# Side-chain variation in a nanobody modelled against a DUF4314 protein

The target is a bacterial DUF4314 domain-containing protein.

Target sequence: MKYPNKDYIEHLRRKYPPGTRLQLGCMEDEFPVPPGSMGTVECIDDAGQIHMNWDCGRSLALIPGVDSFSRLPVPKEKDGDAR

Starting nanobody, numbered sequentially along the chain: EVQLLESGGGEVQPGGSLRLSCAASGFTFSVSVMSWYRQAPGKQREWVSTITFSGIPMYAESVKGRFTISRDNAKNTLYLQMSSLRAEDTAVYYCAAAEQDGRRQRAFEPSGYDYWGQGTLVTVKP

Predicted structure:
Amino acid sequence: MKYPNKDYIEHLRRKYPPGTRLQLGCMEDEFPVPPGSMGTVECIDDAGQIHMNWDCGRSLALIPGVDSFSRLPVPKEKDGDAR
Amino acid sequence: EVQLLESGGGEVQPGGSLRLSCAASGFTFSVSVMSWYRQAPGKQREWVSTITFSGIPMYAESVKGRFTISRDNAKNTLYLQMSSLRAEDTAVYYCAAAEQDGRRQRAFEPSGYDYWGQGTLVTVKP
């Protein structure tokens, strides 16, 4: 399997930095995370998979362009100091 | 035949350091996701750290800042540098490997790994 272009990987890392909150639409897997599950991005690997820390305790990675998912808004503190 | 052979375990004082090694053979190490797991007596096997084939590390919260995972693809060897060791770090440490073949990764779930070592014991004396 050929690996994705490095510019595409950098695009993914900018779009989904560590700490990004995501909500799963659907994924095809033998033992999937349930649709609607929420989780936090750990990193994007060089194969283009998004490694997840799902709130339910699972770690199944997301595959952009294959799985459906959406970004959740990142809460912003009132004093404007981002975390 | 696939082999993962851990070494470097032993007894240390609290605050001490150890470096674990895992020598790999029988599969393509350079395109494999590699992990360390540990199991204390009477507990379930616990994810410690994962490193992707390109060298991107991930750590359990309990070891962040104290442990460093690394790999040497030329030597087919995975490492875990452990520092600031605590009594709760006492466990058998296992090396695990998953070949990248396009399948979905699941970095801190044991079912995501094809190959497992026999383990090396780390004891942090109270």
């Amino acid at each position: 399997m050929k690996y994705p272009n490095k510019d595409y990987i950098e695009h993914l890392r900018r779009k989904y930095p560590p700490g990004t909150r995501l909500q799963l639409g659907c994924m095809e897997d033998e033992f999937p995370v349930p649709p609607g599950s929420m989780g936090t991005v750990e990193c994007i690997d060089d194969a283009g998979q998004i490694h997840m820390n799902w709130d339910c305790g699972r770690s199944l990675a997301l595959i952009p362009g294959v799985d459906s998912f959406s970004r959740l808004p990142v809460p912003k503190e009132k004093d404007g100091d981002a975390r | 035949e696939v082999q993962l052979l851990e070494s470097g375990g032993g007894e240390v004082q609290p605050g001490g350091s150890l470096r674990l090694s895992c020598a790999a053979s029988g599969f393509t190490f350079s395109v494999s996701v590699m992990s360390w797991y540990r199991q204390a007596p009477g507990k379930q096997r616990e994810w410690v750290s994962t490193i992707t084939f390109s060298g991107i590390p991930m750590y359990a919260e309990s070891v962040k800042g104290r442990f460093t995972i690394s790999r040497d693809n030329a030597k087919n060897t995975l490492y875990l540098q452990m520092s600031s060791l605590r009594a709760e770090d006492t466990a058998v440490y296992y090396c695990a490997a998953a070949e990248q073949d396009g399948r979905r990764q699941r970095a801190f779930e044991p079912s995501g790994y094809d190959y497992w070592g026999q383990g090396t014991l780390v004891t942090v004396k109270p």

Every structure and binding outcome described here is computationally predicted, and none has been measured.

## Trial 1: R106L+E109Q

The CDR3 swaps R106L+E109Q come out behind the starting design in the prediction. Binder R106 originally forms a salt bridge with target D29 and rests against L60, while binder E109 pairs with target R58 and hydrogen-bonds to S59. The variant cannot be placed reliably on the target. Neutral side chains cannot keep those salt bridges, but either swap could be responsible.

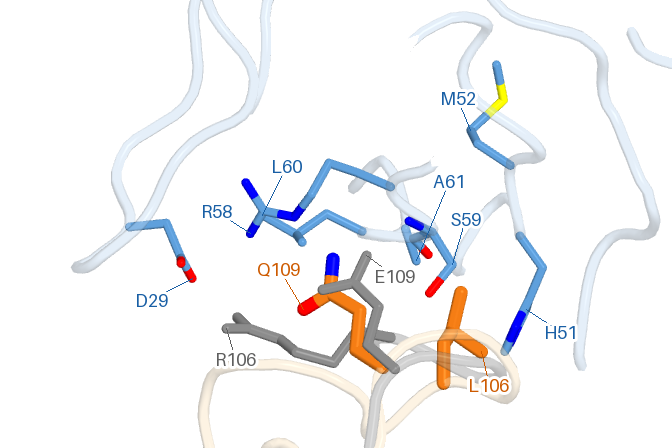
R106L+E109Q overlaid on the earlier pose near target D29, R58 and L60, with old side chains gray, new ones orange and target residues blue. Dashes in these pictures mark polar contacts in a single prediction; only those that persist from model to model count as bonds in the text.

## Trial 2: R104V+R106S

R104V+R106S is predicted to destabilize the complex. In the incumbent, still the starting design, R104 lies against target M27, L60, A61 and I63, hydrogen-bonds to the backbone of E28 and A61, and forms salt bridges with D29 and D67. No dependable binding arrangement emerges, plausibly because neither valine nor serine offers the reach or charge to engage this acidic patch.

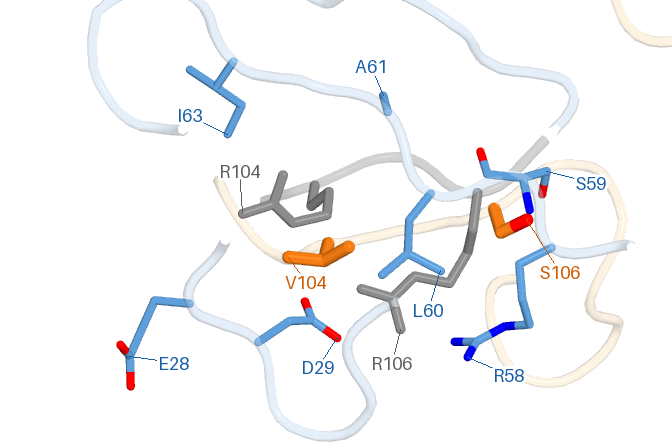
R104V+R106S superimposed on the earlier pose, beside target E28, D29, L60 and I63.

## Trial 3: F53P+E99D

With F53P+E99D, the modelled interface deteriorates. Binder F53, in CDR2, sits against target Y3, D46 and A47, whereas E99, in CDR3, has no consistent partner on the target. The variant's position is uncertain. Proline is the likelier cause because it alters a contacting residue, although an indirect effect of shortening E99 is possible.

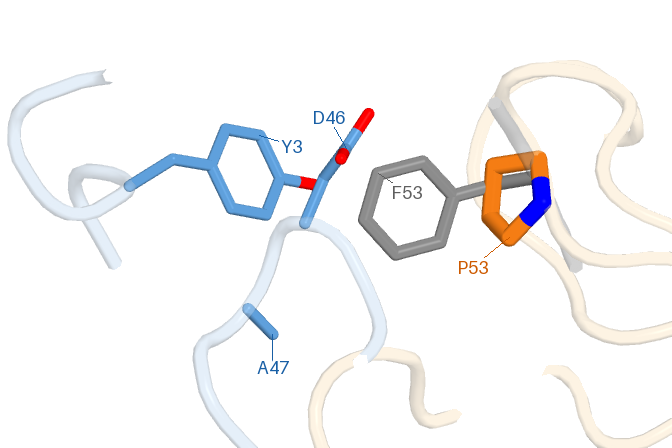
F53P laid over the earlier pose, with target Y3, D46 and A47.

## Trial 4: R104I+E109T

The predicted effect of R104I+E109T is negative. Isoleucine is hydrophobic like the stem of binder R104, but lacks the charged tip that meets target D29 and D67. Threonine likewise cannot reproduce the salt bridge from binder E109 to target R58. Neither loss is isolated, and the modelled complex is too uncertain to reveal replacement contacts.

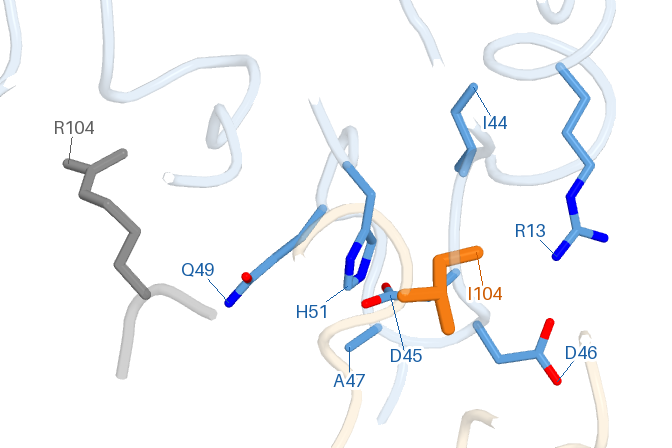
R104I in the variant aligned to the earlier pose, with target D45, Q49 and H51.

## Trial 5: Q105I+E109D

Q105I+E109D falls behind the incumbent in the prediction. Binder Q105 leans on target H51, and its backbone hydrogen-bonds to target Q49 and the backbone of A61. Isoleucine branches close to the main chain and might disturb that alignment, while aspartate keeps the charge at 109 with less reach. The variant has no well-defined placement, so the cause remains open.

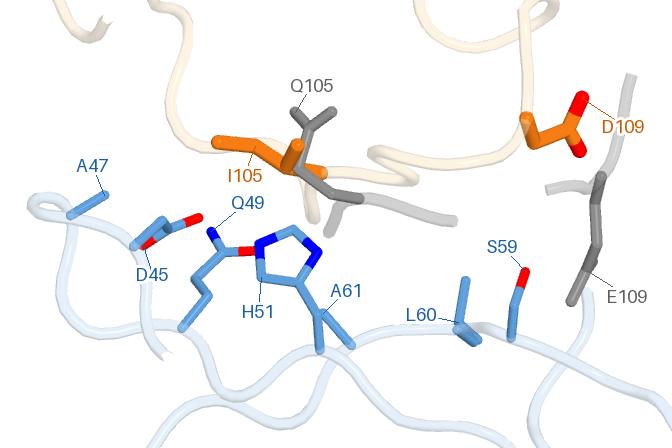
Q105I+E109D with target Q49, H51, S59 and A61.

## Trial 6: R106L

On its own, R106L has a negative predicted effect. Leucine could in principle preserve packing against target L60, but not the salt bridge to D29, and the nanobody no longer docks convincingly. This half of trial 1 is therefore enough to cause a setback, suggesting that hydrophobic contact alone does not satisfy position 106.

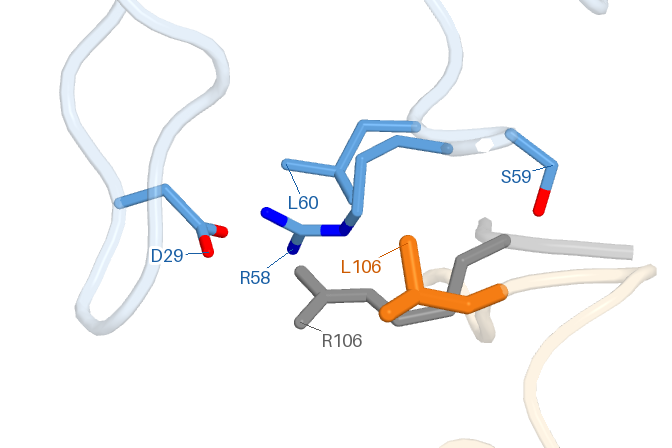
R106L overlaid on the earlier pose, near target D29, R58, S59 and L60.

## Trial 7: F53P

The single swap F53P is predicted to destabilize the complex. It removes the ring that lies against target Y3, D46 and A47, and leaves no trustworthy binding geometry. Proline also restricts the backbone and lacks an amide hydrogen, so the penalty may reflect a distorted CDR2 and need not imply a requirement for phenylalanine.

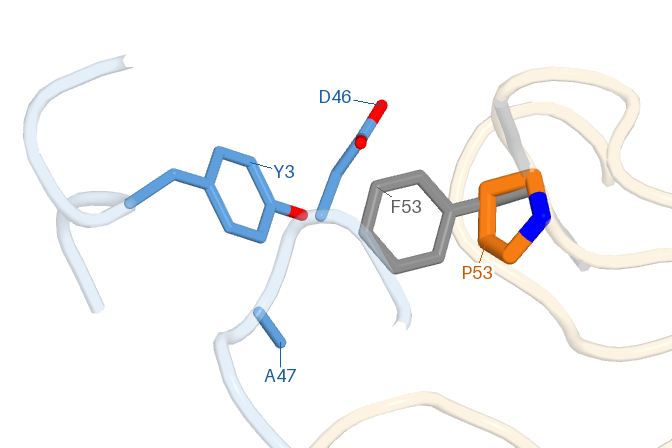
F53P superimposed on the earlier pose, beside target Y3, D46 and A47.

## Trial 8: S54Q+R103L

The modelled interface deteriorates under S54Q+R103L. Binder S54 fits against target D46 and hydrogen-bonds to it, a spacing that the longer glutamine may not suit. Binder R103 bonds to target Q49 through its backbone, which leucine could also do, so that contact offers no clear explanation. The variant's placement is unresolved.

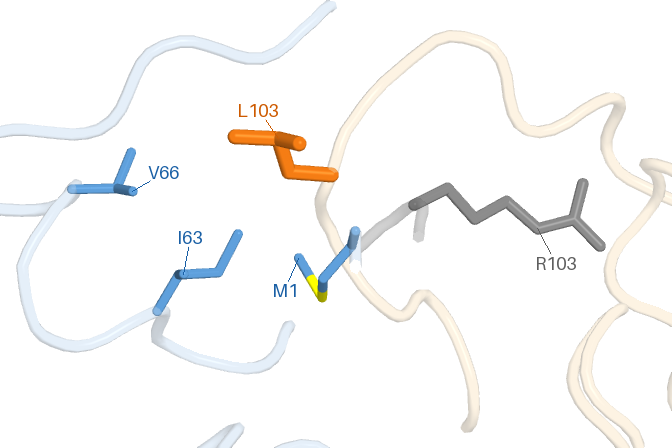
R103L with target M1, I63 and V66.

## Trial 9: Q100L+R104F

Q100L+R104F comes out behind in the prediction. Binder Q100 only grazes target A47 and Q49, so R104 has much more to lose. Phenylalanine supplies bulk that might suit target M27 and I63, but none of arginine's side-chain hydrogen bonds or salt bridges. That deficit may explain why no reliable complex is obtained, though Q100L could contribute.

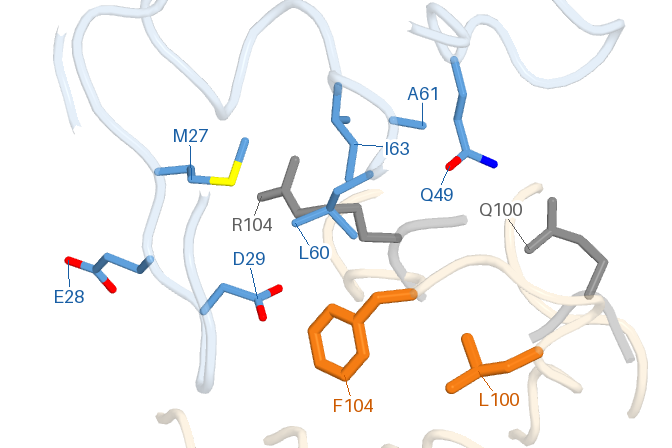
Q100L+R104F with target M27, D29, Q49 and I63.

## Trial 10: Q100E+R104K

For Q100E+R104K, the predicted effect is negative, and the starting design remains the incumbent. Lysine retains the charge that complements target D29 and D67, yet the binding mode becomes uncertain. Its amine may be unable to span the partners of arginine's broad guanidinium group. Alternatively, the new charge at binder position 100 may be unwelcome on this largely acidic surface.

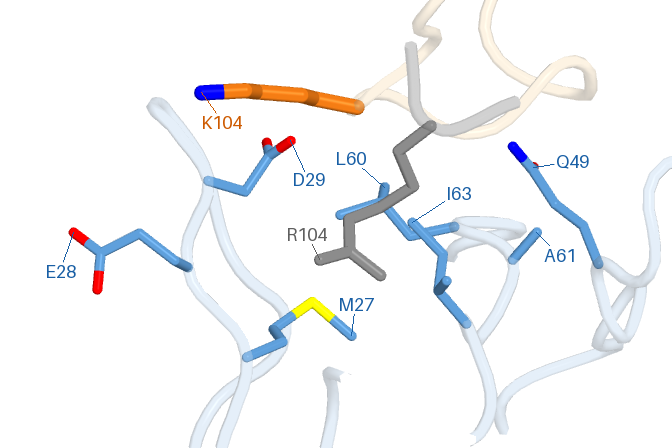
R104K laid over the earlier pose, with target M27, E28, D29 and A61.

## Trial 11: D101L+F108R

D101L+F108R comes out ahead in the prediction and becomes the incumbent. Binder R108 preserves phenylalanine's packing against target N53 and S59 and its backbone hydrogen bond to S59, while adding hydrogen bonds to target N53 and the backbone of M52. A long hydrogen-bond donor seems suited to this polar patch.

Binder L101 brushes target M1, where D101 had no lasting contact, and binder R104 loses its packing against target A61. Neither swap is tested alone, so the gain belongs to the pair.

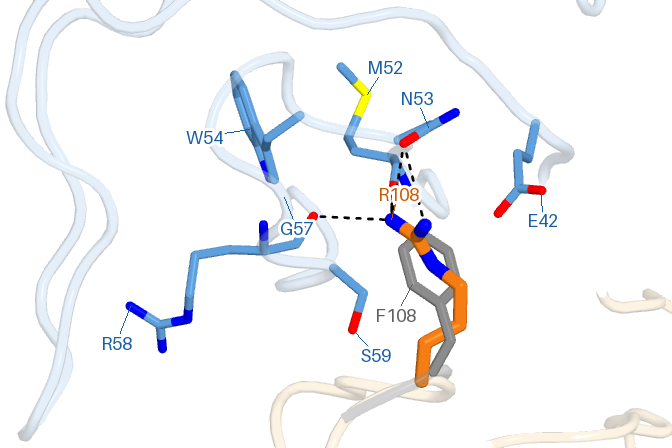
F108R with target M52, N53 and S59.

## Trial 12: S54R+Q105D

S54R+Q105D is predicted to destabilize the complex severely. Arginine could complement target D46, but may be too large for the space that binder S54 occupies. Aspartate shortens the binder side chain resting on target H51 and brings negative charge toward the region of D45. Both explanations are tentative, since the variant finds no credible position on the target.

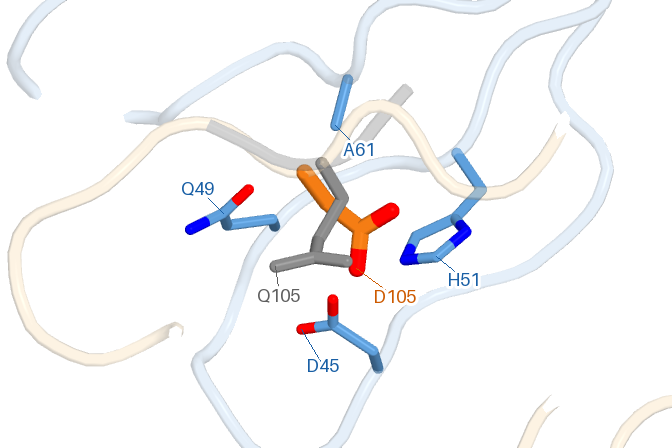
Q105D with target D45, Q49, H51 and A61.

## Trial 13: E109H

With E109H, the modelled interface deteriorates sharply. Binder E109 forms a salt bridge with target R58 and hydrogen-bonds to both the side chain and backbone of S59, whereas the histidine variant cannot be docked with confidence. A bulky ring without negative charge probably fits poorly beside this basic residue.

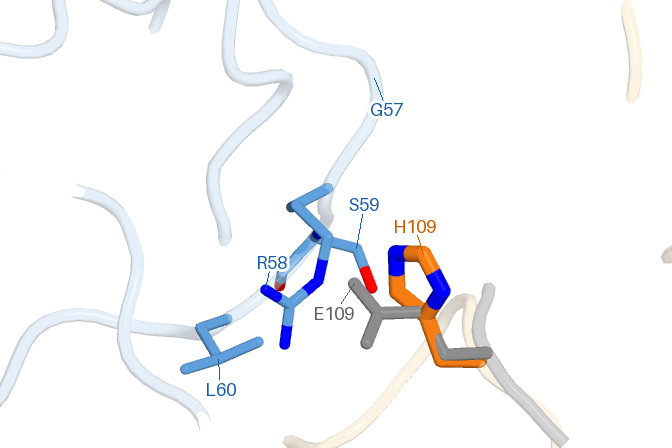
E109H overlaid on the earlier pose, near target G57, R58, S59 and L60.

## Trial 14: R106H+R108M

R106H+R108M ends up far behind the incumbent in the prediction. Histidine, shorter and mostly neutral, is unlikely to maintain the salt bridge from binder position 106 to target D29. Methionine preserves length at 108 but cannot donate hydrogen bonds to target M52 or N53. Either loss could underlie the variant's ill-defined placement.

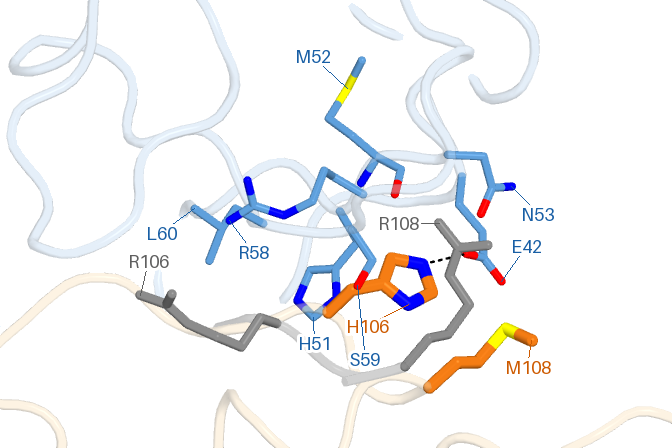
R106H+R108M with target M52, N53, R58 and L60.

## Trial 15: R106K+R108S

The predicted effect of R106K+R108S is strongly negative. Lysine keeps the charge that pairs with target D29, though with different geometry, while serine is probably too short to cover target N53 and S59 as binder R108 does. No convincing complex results, and the paired change leaves open whether lysine alone would be tolerated.

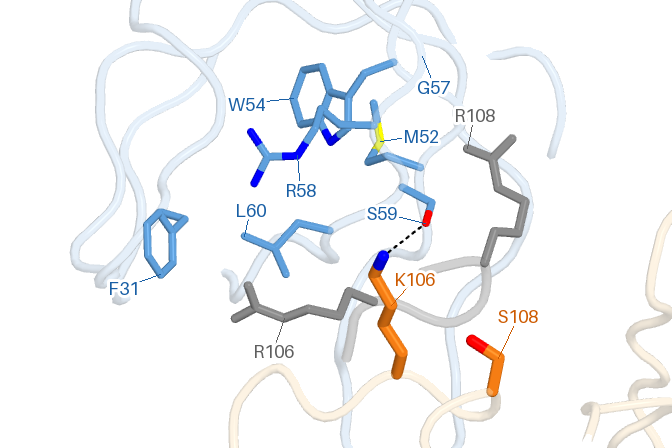
R106K+R108S with target M52, R58, S59 and L60.

## Trial 16: V31D

V31D is predicted to stabilize the complex and is carried forward. In CDR1, binder V31 simply rests against target Y3, whereas D31 forms a hydrogen bond with it. A carboxylate is a good acceptor for a tyrosine hydroxyl, and since this is the only swap, the new bond is a likely source of the gain.

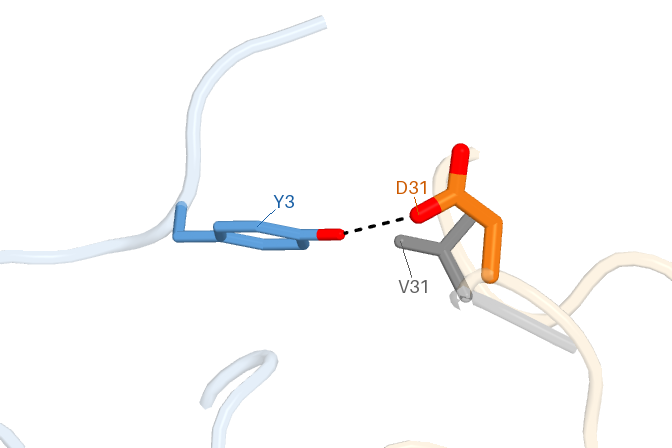
V31D beside target Y3.

## Trial 17: F53N+E109D

With F53N+E109D, the modelled interface improves, and both swaps enter the incumbent. Binder N53 trades phenylalanine's packing against target Y3, D46 and A47 for a hydrogen bond to Y3. Binder Q100 now settles against target Y3 and D45, perhaps using the freed space, while binder S54 loses its packing against D46.

Binder D109 gives up the salt bridge to target R58 and the hydrogen bonds to S59, which it now only skims, so those interactions are dispensable in this setting. Binder R106 also ceases to lie near the like-charged target R58. Either rearrangement could account for the benefit.

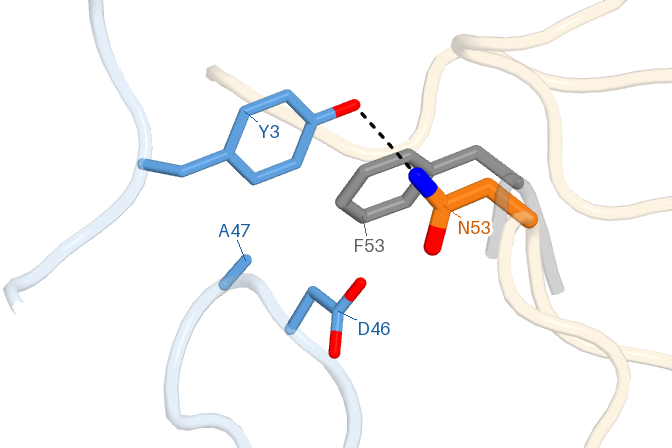
F53N with target Y3, D46 and A47.

## Trial 18: Q100F

Q100F comes out behind in the prediction and is not retained. Binder Q100 lies against target Y3 and D45 and hydrogen-bonds to D45. Phenylalanine extends the packing to target D46 and A47, but forfeits that bond, and binder T52 loses its contact with D45. Broader nonpolar coverage apparently does not compensate for a polar partner beside these acidic residues.

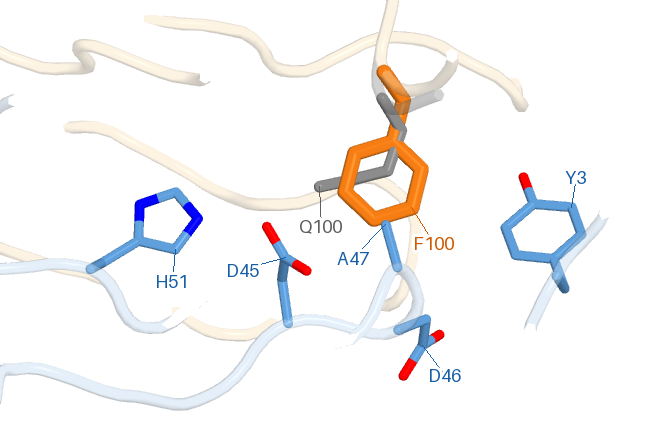
Q100F with target Y3, D45, D46 and A47.

## The resulting design

The best design overall is that of trial 17, which carries V31D+F53N+D101L+F108R+E109D. It comes out far ahead of the start in the prediction, with a confidently modelled interface.

Final sequence: EVQLLESGGGEVQPGGSLRLSCAASGFTFSDSVMSWYRQAPGKQREWVSTITNSGIPMYAESVKGRFTISRDNAKNTLYLQMSSLRAEDTAVYYCAAAEQLGRRQRARDPSGYDYWGQGTLVTVKP

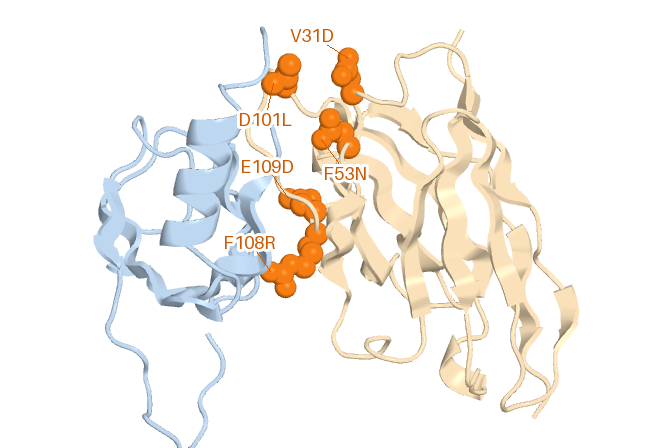
The whole final complex, with the target pale blue, the binder pale orange and side chains that differ from the start as orange spheres.

## What the predictions favor

The predictions favor an interface centred on CDR3. Binder R104 combines packing against target M27, L60 and I63 with salt bridges to D29 and D67, binder R106 also engages D29, and binder R108 hydrogen-bonds to target N53. The backbone at binder positions 103, 105, 107 and 108 holds the loop along target Q49, A61 and S59, which argues for preserving its shape and keeping Q105. Binder L101 adds a hydrophobic side chain that, in the final model, lies against target M1, K2, Y3 and A47.

Around target Y3, D45 and D46, the preferred binder residues are hydrogen-bonding partners: D31, N53, S54 and Q100. Binder I56 and M58 supply nonpolar packing against target C43, although neither is varied. Position 109 accommodates an acidic residue, even without a salt bridge in the final design.

The clearest choices to avoid, each disfavored as a single swap, are proline at 53, phenylalanine at 100, leucine at 106 and histidine at 109. Every replacement tried for binder S54, R104 or Q105 also comes out behind in the prediction, but always alongside another swap, so the case for keeping them rests partly on their modelled contacts.